The binder covered a mixed surface on ribonuclease P protein component 4 from a TACK group archaeon. At one side, helices presented leucines, a phenylalanine and a histidine. A largely nonpolar loop ran through the middle, and beyond it lay a short strand bearing arginines.

The target sequence was: MPSGHIHDMKEVREIAERNIRELLDLALKIFHKDRELARRYVDMAFRIAMKTRTRIPKEYKRLVCRKCRNLLIPGVNCRVRLQPRREPHVVVTCLNCGRMVRYLIKRRRKSSMEPLTETKS

The binder was an antibody Fv, which started as: VH: EVQLVQSGAEVKKPGESLKISCKGSGYPFNYFKIGWVRQMPGKGLEWMGMIYPVIDETRYSPSFQGQVTISADKSITTAYLQWSSLKASDTAMYYCARFPGKYVDNLDFPWGQGTLVTVSS VL: DIVMTQTPLSSPVTLGQPASISCRSSQSLLHSDGDTYLSWLQQRPGQPPRLLIYKVSTRESGVPDRFSGSGAGTDFTLKISRVEAEDVGVYYCMQNLQYPYTFGGGTKVEIK

Everything said here about structure and binding comes from computed predictions, with nothing measured. Binder residues carry H: or L: for the heavy or light chain, target residues have no prefix, and numbering is sequential along each chain. Each trial mutated the best design so far, the template, and was judged against it.

In the starting model, heavy-chain CDR1 and CDR2 lay over the helices and the loop, while heavy-chain CDR3 ran along the strand. L:Asp33 and L:Asp35 formed salt bridges with Arg79.

In the first trial, when phenylalanine was put in place of H:Ile55 and arginine in place of H:Asn106, contact with the target was predicted to weaken greatly. The CDR2 isoleucine had rested against Phe31 and Ile73, its backbone hydrogen-bonded to His32. The CDR3 asparagine had touched Leu82 and bonded to its backbone. The variant could not be placed reliably on the target. A rigid ring may have fitted poorly, or a positive charge may have been unwelcome beside the arginine-bearing strand, but the effects could not be separated.

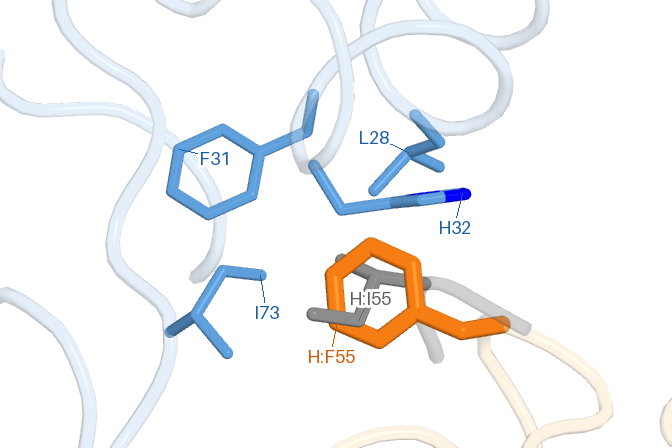
Phenylalanine (orange) in place of H:Ile55 (gray), with target residues Leu28, Phe31, His32 and Ile73 in blue. Each close-up shows one of several predicted models, with close polar atoms joined by dashes; the description keeps to bonds found in a majority of the models.

Consider next isoleucine in place of H:Asp105. Relative to the template, predicted affinity was lowered. This CDR3 aspartate had made salt bridges with Arg79 and Arg81, while its backbone paired with those of Val80 and Leu82. No trustworthy arrangement emerged for the variant, but a hydrocarbon side chain presumably offered the arginines little to replace the lost charge.

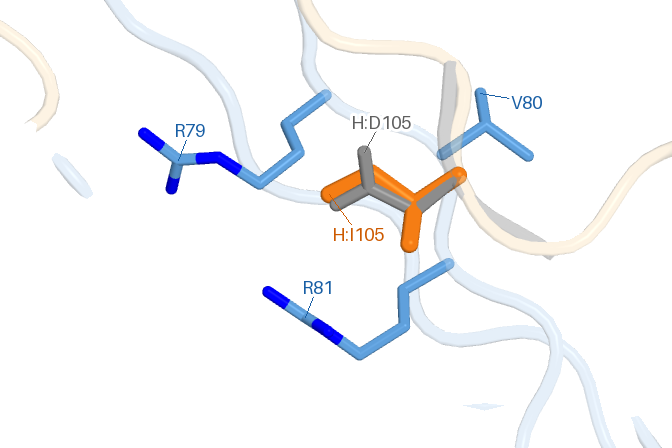
Isoleucine in place of H:Asp105, with target Arg79, Val80 and Arg81.

With glutamine in place of H:Asp105, the modelled interface was plausibly far less stable. Again the new contacts were uncertain. Glutamine can form hydrogen bonds, but it is neutral and longer than aspartate. Taken with the isoleucine result, this suggested that polarity alone was not enough, and that a short acidic side chain suited Arg79 and Arg81.

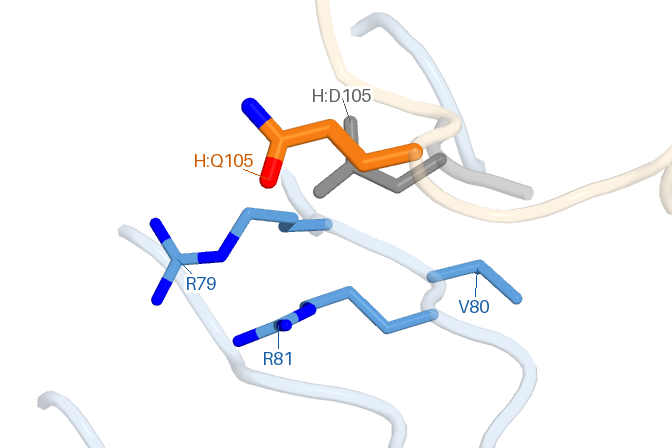
Glutamine in place of H:Asp105, with target Arg79, Val80 and Arg81.

With leucine in place of H:Ile55, computed binding fell sharply. The packing against Phe31 and Ile73 gave way to a model too uncertain to read. Leucine has the same volume as isoleucine and is similarly nonpolar, but it branches one carbon farther from the backbone, so the position seemed sensitive to shape.

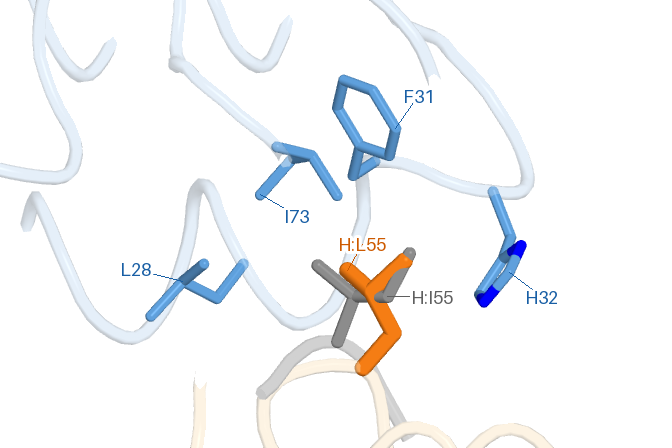
Leucine in place of H:Ile55, with target Leu28, Phe31, His32 and Ile73.

For threonine in place of H:Val54, expected affinity was compromised. The valine, in CDR2, had sat against Leu28 and Ile73, and the variant had no dependable binding geometry. Threonine keeps roughly the same outline but exchanges a methyl for a hydroxyl, which was probably costly to bury against nonpolar side chains.

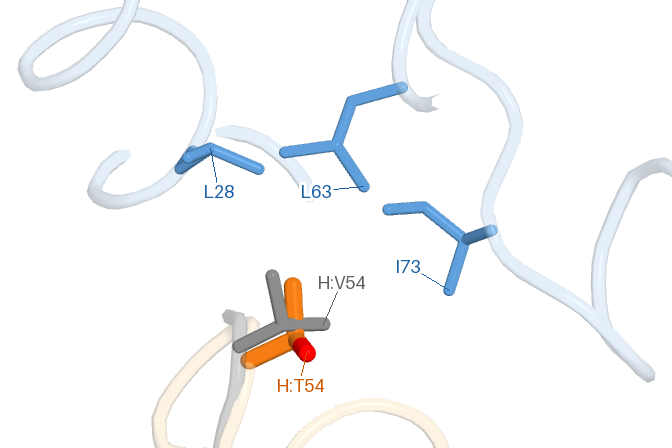
Threonine in place of H:Val54, with target Leu28, Leu63 and Ile73.

Predicted binding by the variant with isoleucine in place of H:Val54 surpassed that of the template. The isoleucine kept the contact with Leu28 but no longer packed against Ile73, so the contacts alone did not explain the gain. A somewhat larger hydrocarbon may have covered this greasy patch better. The variant became the template.

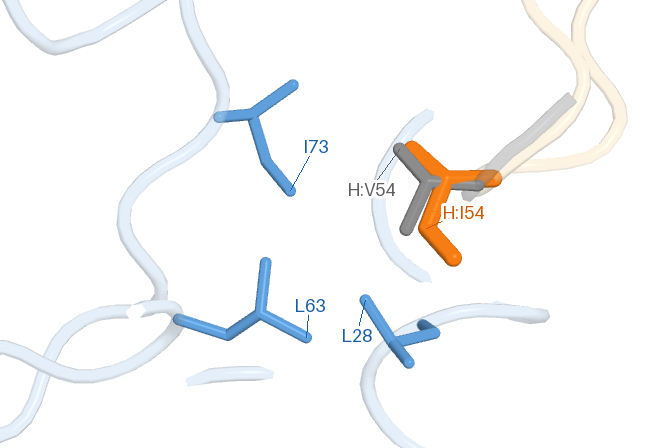
Isoleucine in place of H:Val54, with target Leu28, Leu63 and Ile73.

When glutamine was put in place of H:Gly101, contact with the target was predicted to strengthen. The CDR3 glycine had made no lasting contact, whereas glutamine hydrogen-bonded to the backbone of Pro74. The binder also shifted, bringing H:Val104 onto Pro74 and separating L:Lys55 from the like-charged Arg79. Any of these changes could have helped, as could reduced flexibility in the loop. The mutation was carried forward alongside H:Ile54.

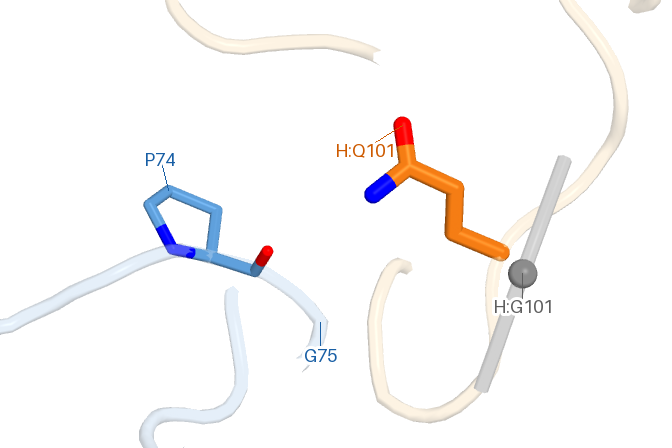
Glutamine in place of H:Gly101, with target Pro74 and Gly75.

Take glutamate in place of H:Asp108. Relative to the template, computed affinity was neither appreciably raised nor lowered. The aspartate, late in CDR3, had no steady partner on the target, and the longer glutamate only grazed Lys120. Elsewhere H:Val2 and H:Tyr27 met Glu118, which also formed a salt bridge with H:Arg98. These contacts near the target's C terminus lay outside the main site and apparently added little. The mutation was not kept.

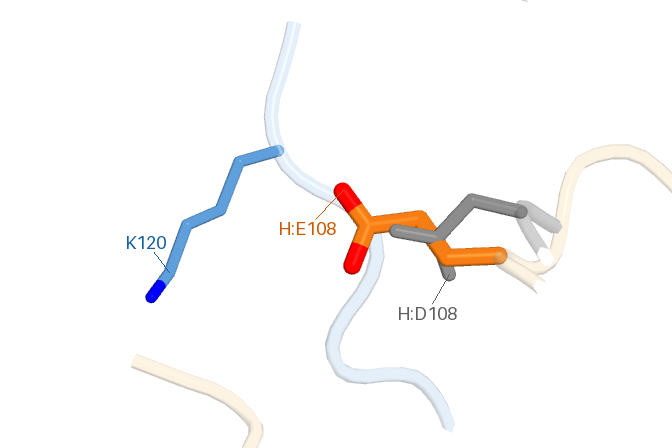
Glutamate in place of H:Asp108, with target Lys120.

After leucine was put in place of H:Tyr52, the modelled interface was plausibly less stable. This CDR2 tyrosine had lain against Ile73 and Val76 and hydrogen-bonded to the backbone of Pro74. Leucine scarcely reached those side chains and had no hydroxyl to offer. The binder moved so that H:Tyr31 and H:Phe32 met Pro74, which evidently did not make up the loss.

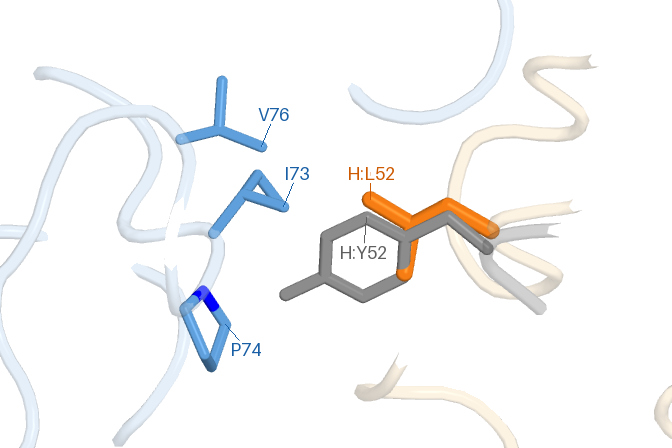
Leucine in place of H:Tyr52, with target Ile73, Pro74 and Val76.

With tryptophan in place of H:Ile55 and glutamine in place of H:Tyr103, predicted binding fell steeply. The CDR3 tyrosine had spread over Gly75, Arg79 and Leu95, its backbone bonded to that of Val80. No reliable complex was obtained for the variant. Tryptophan may have been too bulky for the isoleucine's seat on Phe31 and Ile73, and glutamine lacked the tyrosine's broad ring, so either or both could have been responsible.

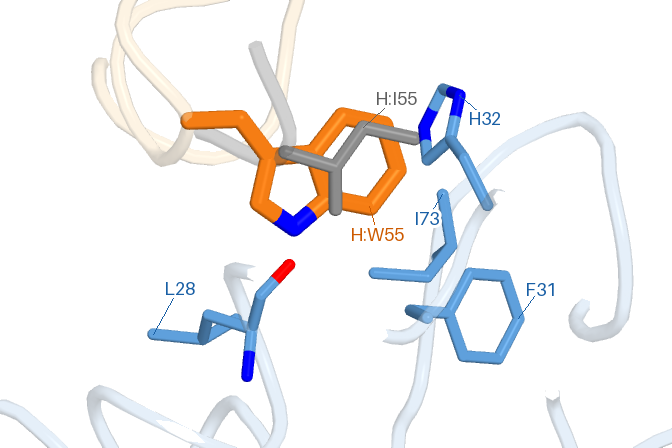
Tryptophan in place of H:Ile55, with target Leu28, Phe31, His32 and Ile73.

For tryptophan in place of H:Tyr52, expected affinity was severely compromised. The model gave no credible picture of what replaced the tyrosine's contacts with Ile73, Pro74 and Val76. An aromatic ring was apparently not sufficient: the indole is larger, and its hydrogen-bond donor points differently from a tyrosine hydroxyl.

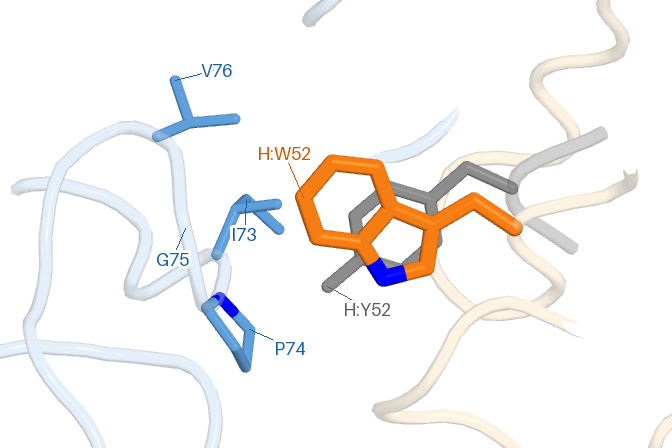
Tryptophan in place of H:Tyr52, with target Ile73, Pro74, Gly75 and Val76.

Computed binding by the variant with leucine in place of H:Tyr31 and tryptophan in place of H:Lys102 trailed far behind that of the template. The CDR1 tyrosine had leaned on Leu63, while the CDR3 lysine had only brushed Gly75. The variant's position on the target was unresolved, leaving the lost ring, the lost charge and the added bulk all as possible causes.

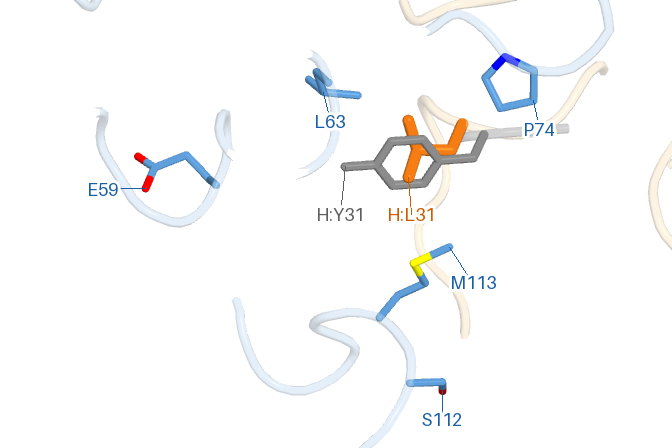
Leucine in place of H:Tyr31, with target residues including Glu59, Leu63 and Pro74.

When tyrosine was put in place of H:Asn30 and threonine in place of H:Asp56, contact with the target was predicted to weaken. In CDR1, the asparagine had made no steady contact, and tyrosine merely skimmed Glu59 and Leu63. In CDR2, threonine lost the aspartate's faint touch on His32. The binder shifted, and H:Ile54 gained packing against Leu63 and Ile73. These contacts did not explain the decline or point to either mutation.

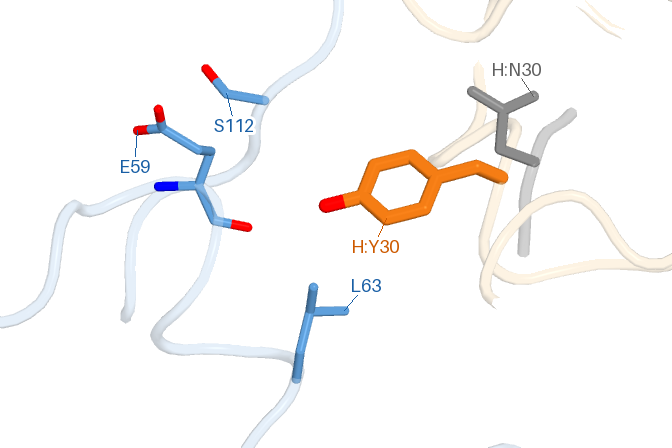
Tyrosine in place of H:Asn30, with target Glu59, Leu63 and Ser112.

Consider leucine in place of H:Ile54 together with serine in place of H:Gln101. Relative to the template, predicted affinity was raised. Where isoleucine had packed only against Leu28, leucine reached Leu28, Leu63 and Ile73. Serine gave up the glutamine's hydrogen bond to Pro74 and lay lightly against Gly75. As the binder resettled, H:Tyr103 gained Val76 and H:Val104 gained Val80, while H:Asn106 lost its bond to the Leu82 backbone. Broader nonpolar packing seemed to outweigh the lost hydrogen bonds, though neither mutation could be credited alone. Both entered the template.

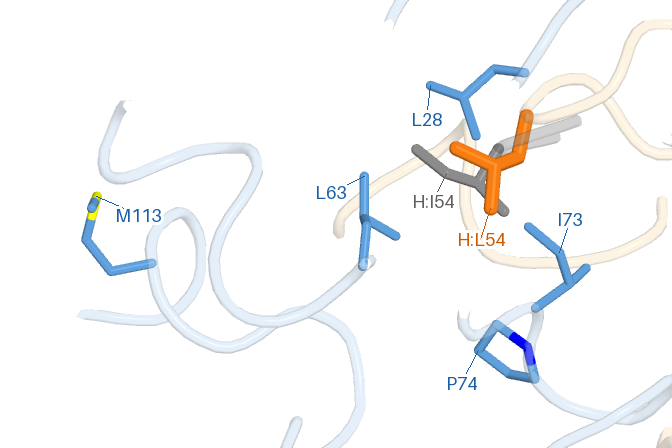
Leucine in place of H:Ile54, with target residues including Leu28, Leu63 and Ile73.

After aspartate was put in place of H:Glu57, the modelled interface was plausibly about as stable as before. The shorter acid still lay against His32, so this CDR2 position seemed tolerant of a change in reach. H:Tyr31 picked up a contact with Leu116 without evident benefit, and the template kept its glutamate.

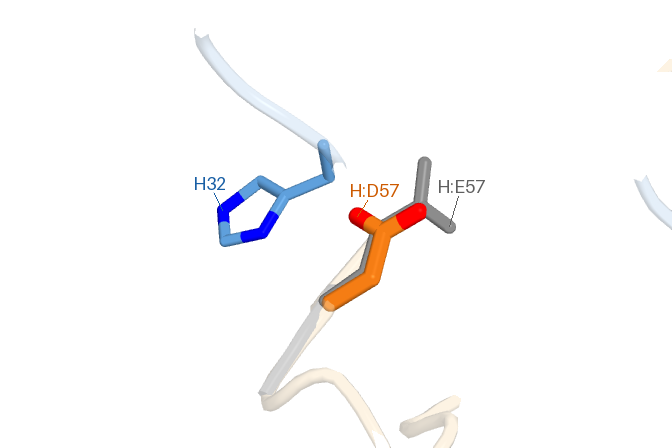
Aspartate in place of H:Glu57, with target His32.

With isoleucine in place of H:Tyr52, computed binding fell a long way. Isoleucine made only glancing contact with Ile73 and Val76, and the hydrogen bond to Pro74 was gone. The binder moved, taking H:Leu54 off Ile73 and H:Tyr103 off Val76. H:Tyr31 and H:Phe32 met Pro74, as they had with leucine here, and H:Asn106 regained its bond to Leu82. The tyrosine thus appeared to help seat its neighbours as well as grip the target's loop.

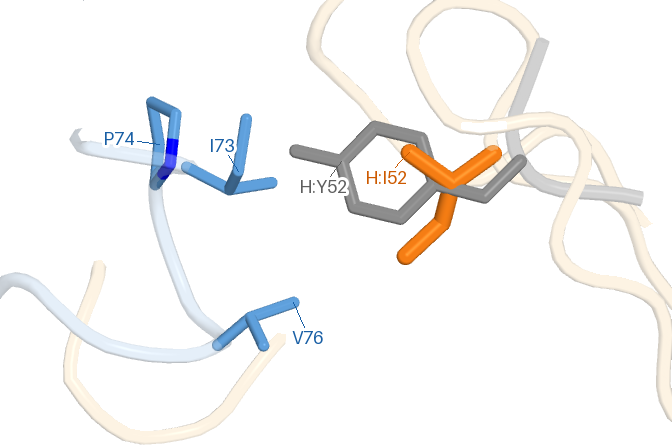
Isoleucine in place of H:Tyr52, with target Ile73, Pro74 and Val76.

For leucine in place of H:Glu57, expected affinity was badly compromised. Leucine still touched His32, while H:Val104 lost Val80 and H:Asn106 recovered its bond to Leu82. Such modest changes hardly explained so large a drop. Since aspartate had been tolerated, negative charge or at least polarity probably mattered beside the histidine.

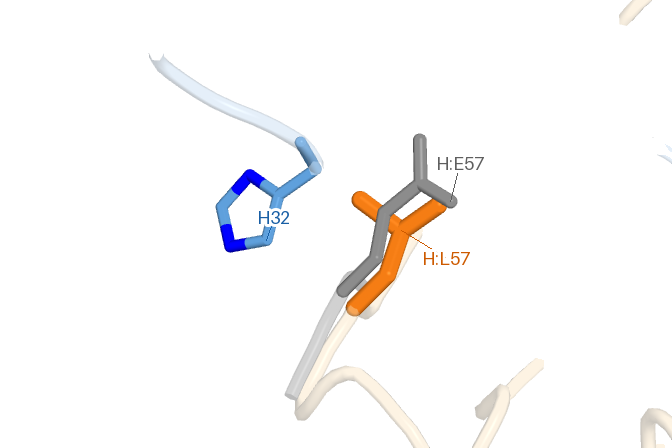
Leucine in place of H:Glu57, with target His32.

The best design overall came from the fourteenth trial: VH: EVQLVQSGAEVKKPGESLKISCKGSGYPFNYFKIGWVRQMPGKGLEWMGMIYPLIDETRYSPSFQGQVTISADKSITTAYLQWSSLKASDTAMYYCARFPSKYVDNLDFPWGQGTLVTVSS VL: DIVMTQTPLSSPVTLGQPASISCRSSQSLLHSDGDTYLSWLQQRPGQPPRLLIYKVSTRESGVPDRFSGSGAGTDFTLKISRVEAEDVGVYYCMQNLQYPYTFGGGTKVEIK

It differed from the start by leucine in place of H:Val54 and serine in place of H:Gly101. Its predicted binding was far better than that of the start, and its interface was modelled with confidence.

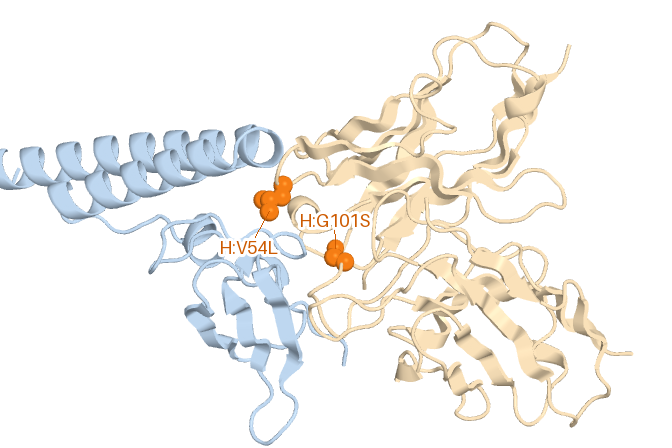
The final complex, with the target pale blue, the binder pale orange, and the changed side chains H:Leu54 and H:Ser101 as orange spheres.

On the helices and central loop of this target, the predictions favored closely fitted side chains from the heavy chain. H:Tyr52 covered Ile73 and Val76 and bonded to the Pro74 backbone, H:Ile55 sat on Phe31 and Ile73, and H:Tyr31 rested on Leu63. Position H:54 did best with an aliphatic side chain larger than valine, particularly leucine when paired with serine at H:101. Beside His32, either acid served at H:57.

Toward the strand, the favored design used H:Tyr103 and H:Val104 for packing, with the backbones of H:Tyr103 and H:Asp105 bonded to that of Val80. Aspartate was preferred at H:105 in the starting design, although the final model showed it packed against Arg81, and neither its early salt bridges nor those of the light chain were among the final contacts. The changes to avoid, by these predictions, were aliphatic residues or tryptophan at H:52, a hydroxyl at H:54, altered branching and possibly aromatic bulk at H:55, a hydrocarbon at H:57, and loss of the acid at H:105.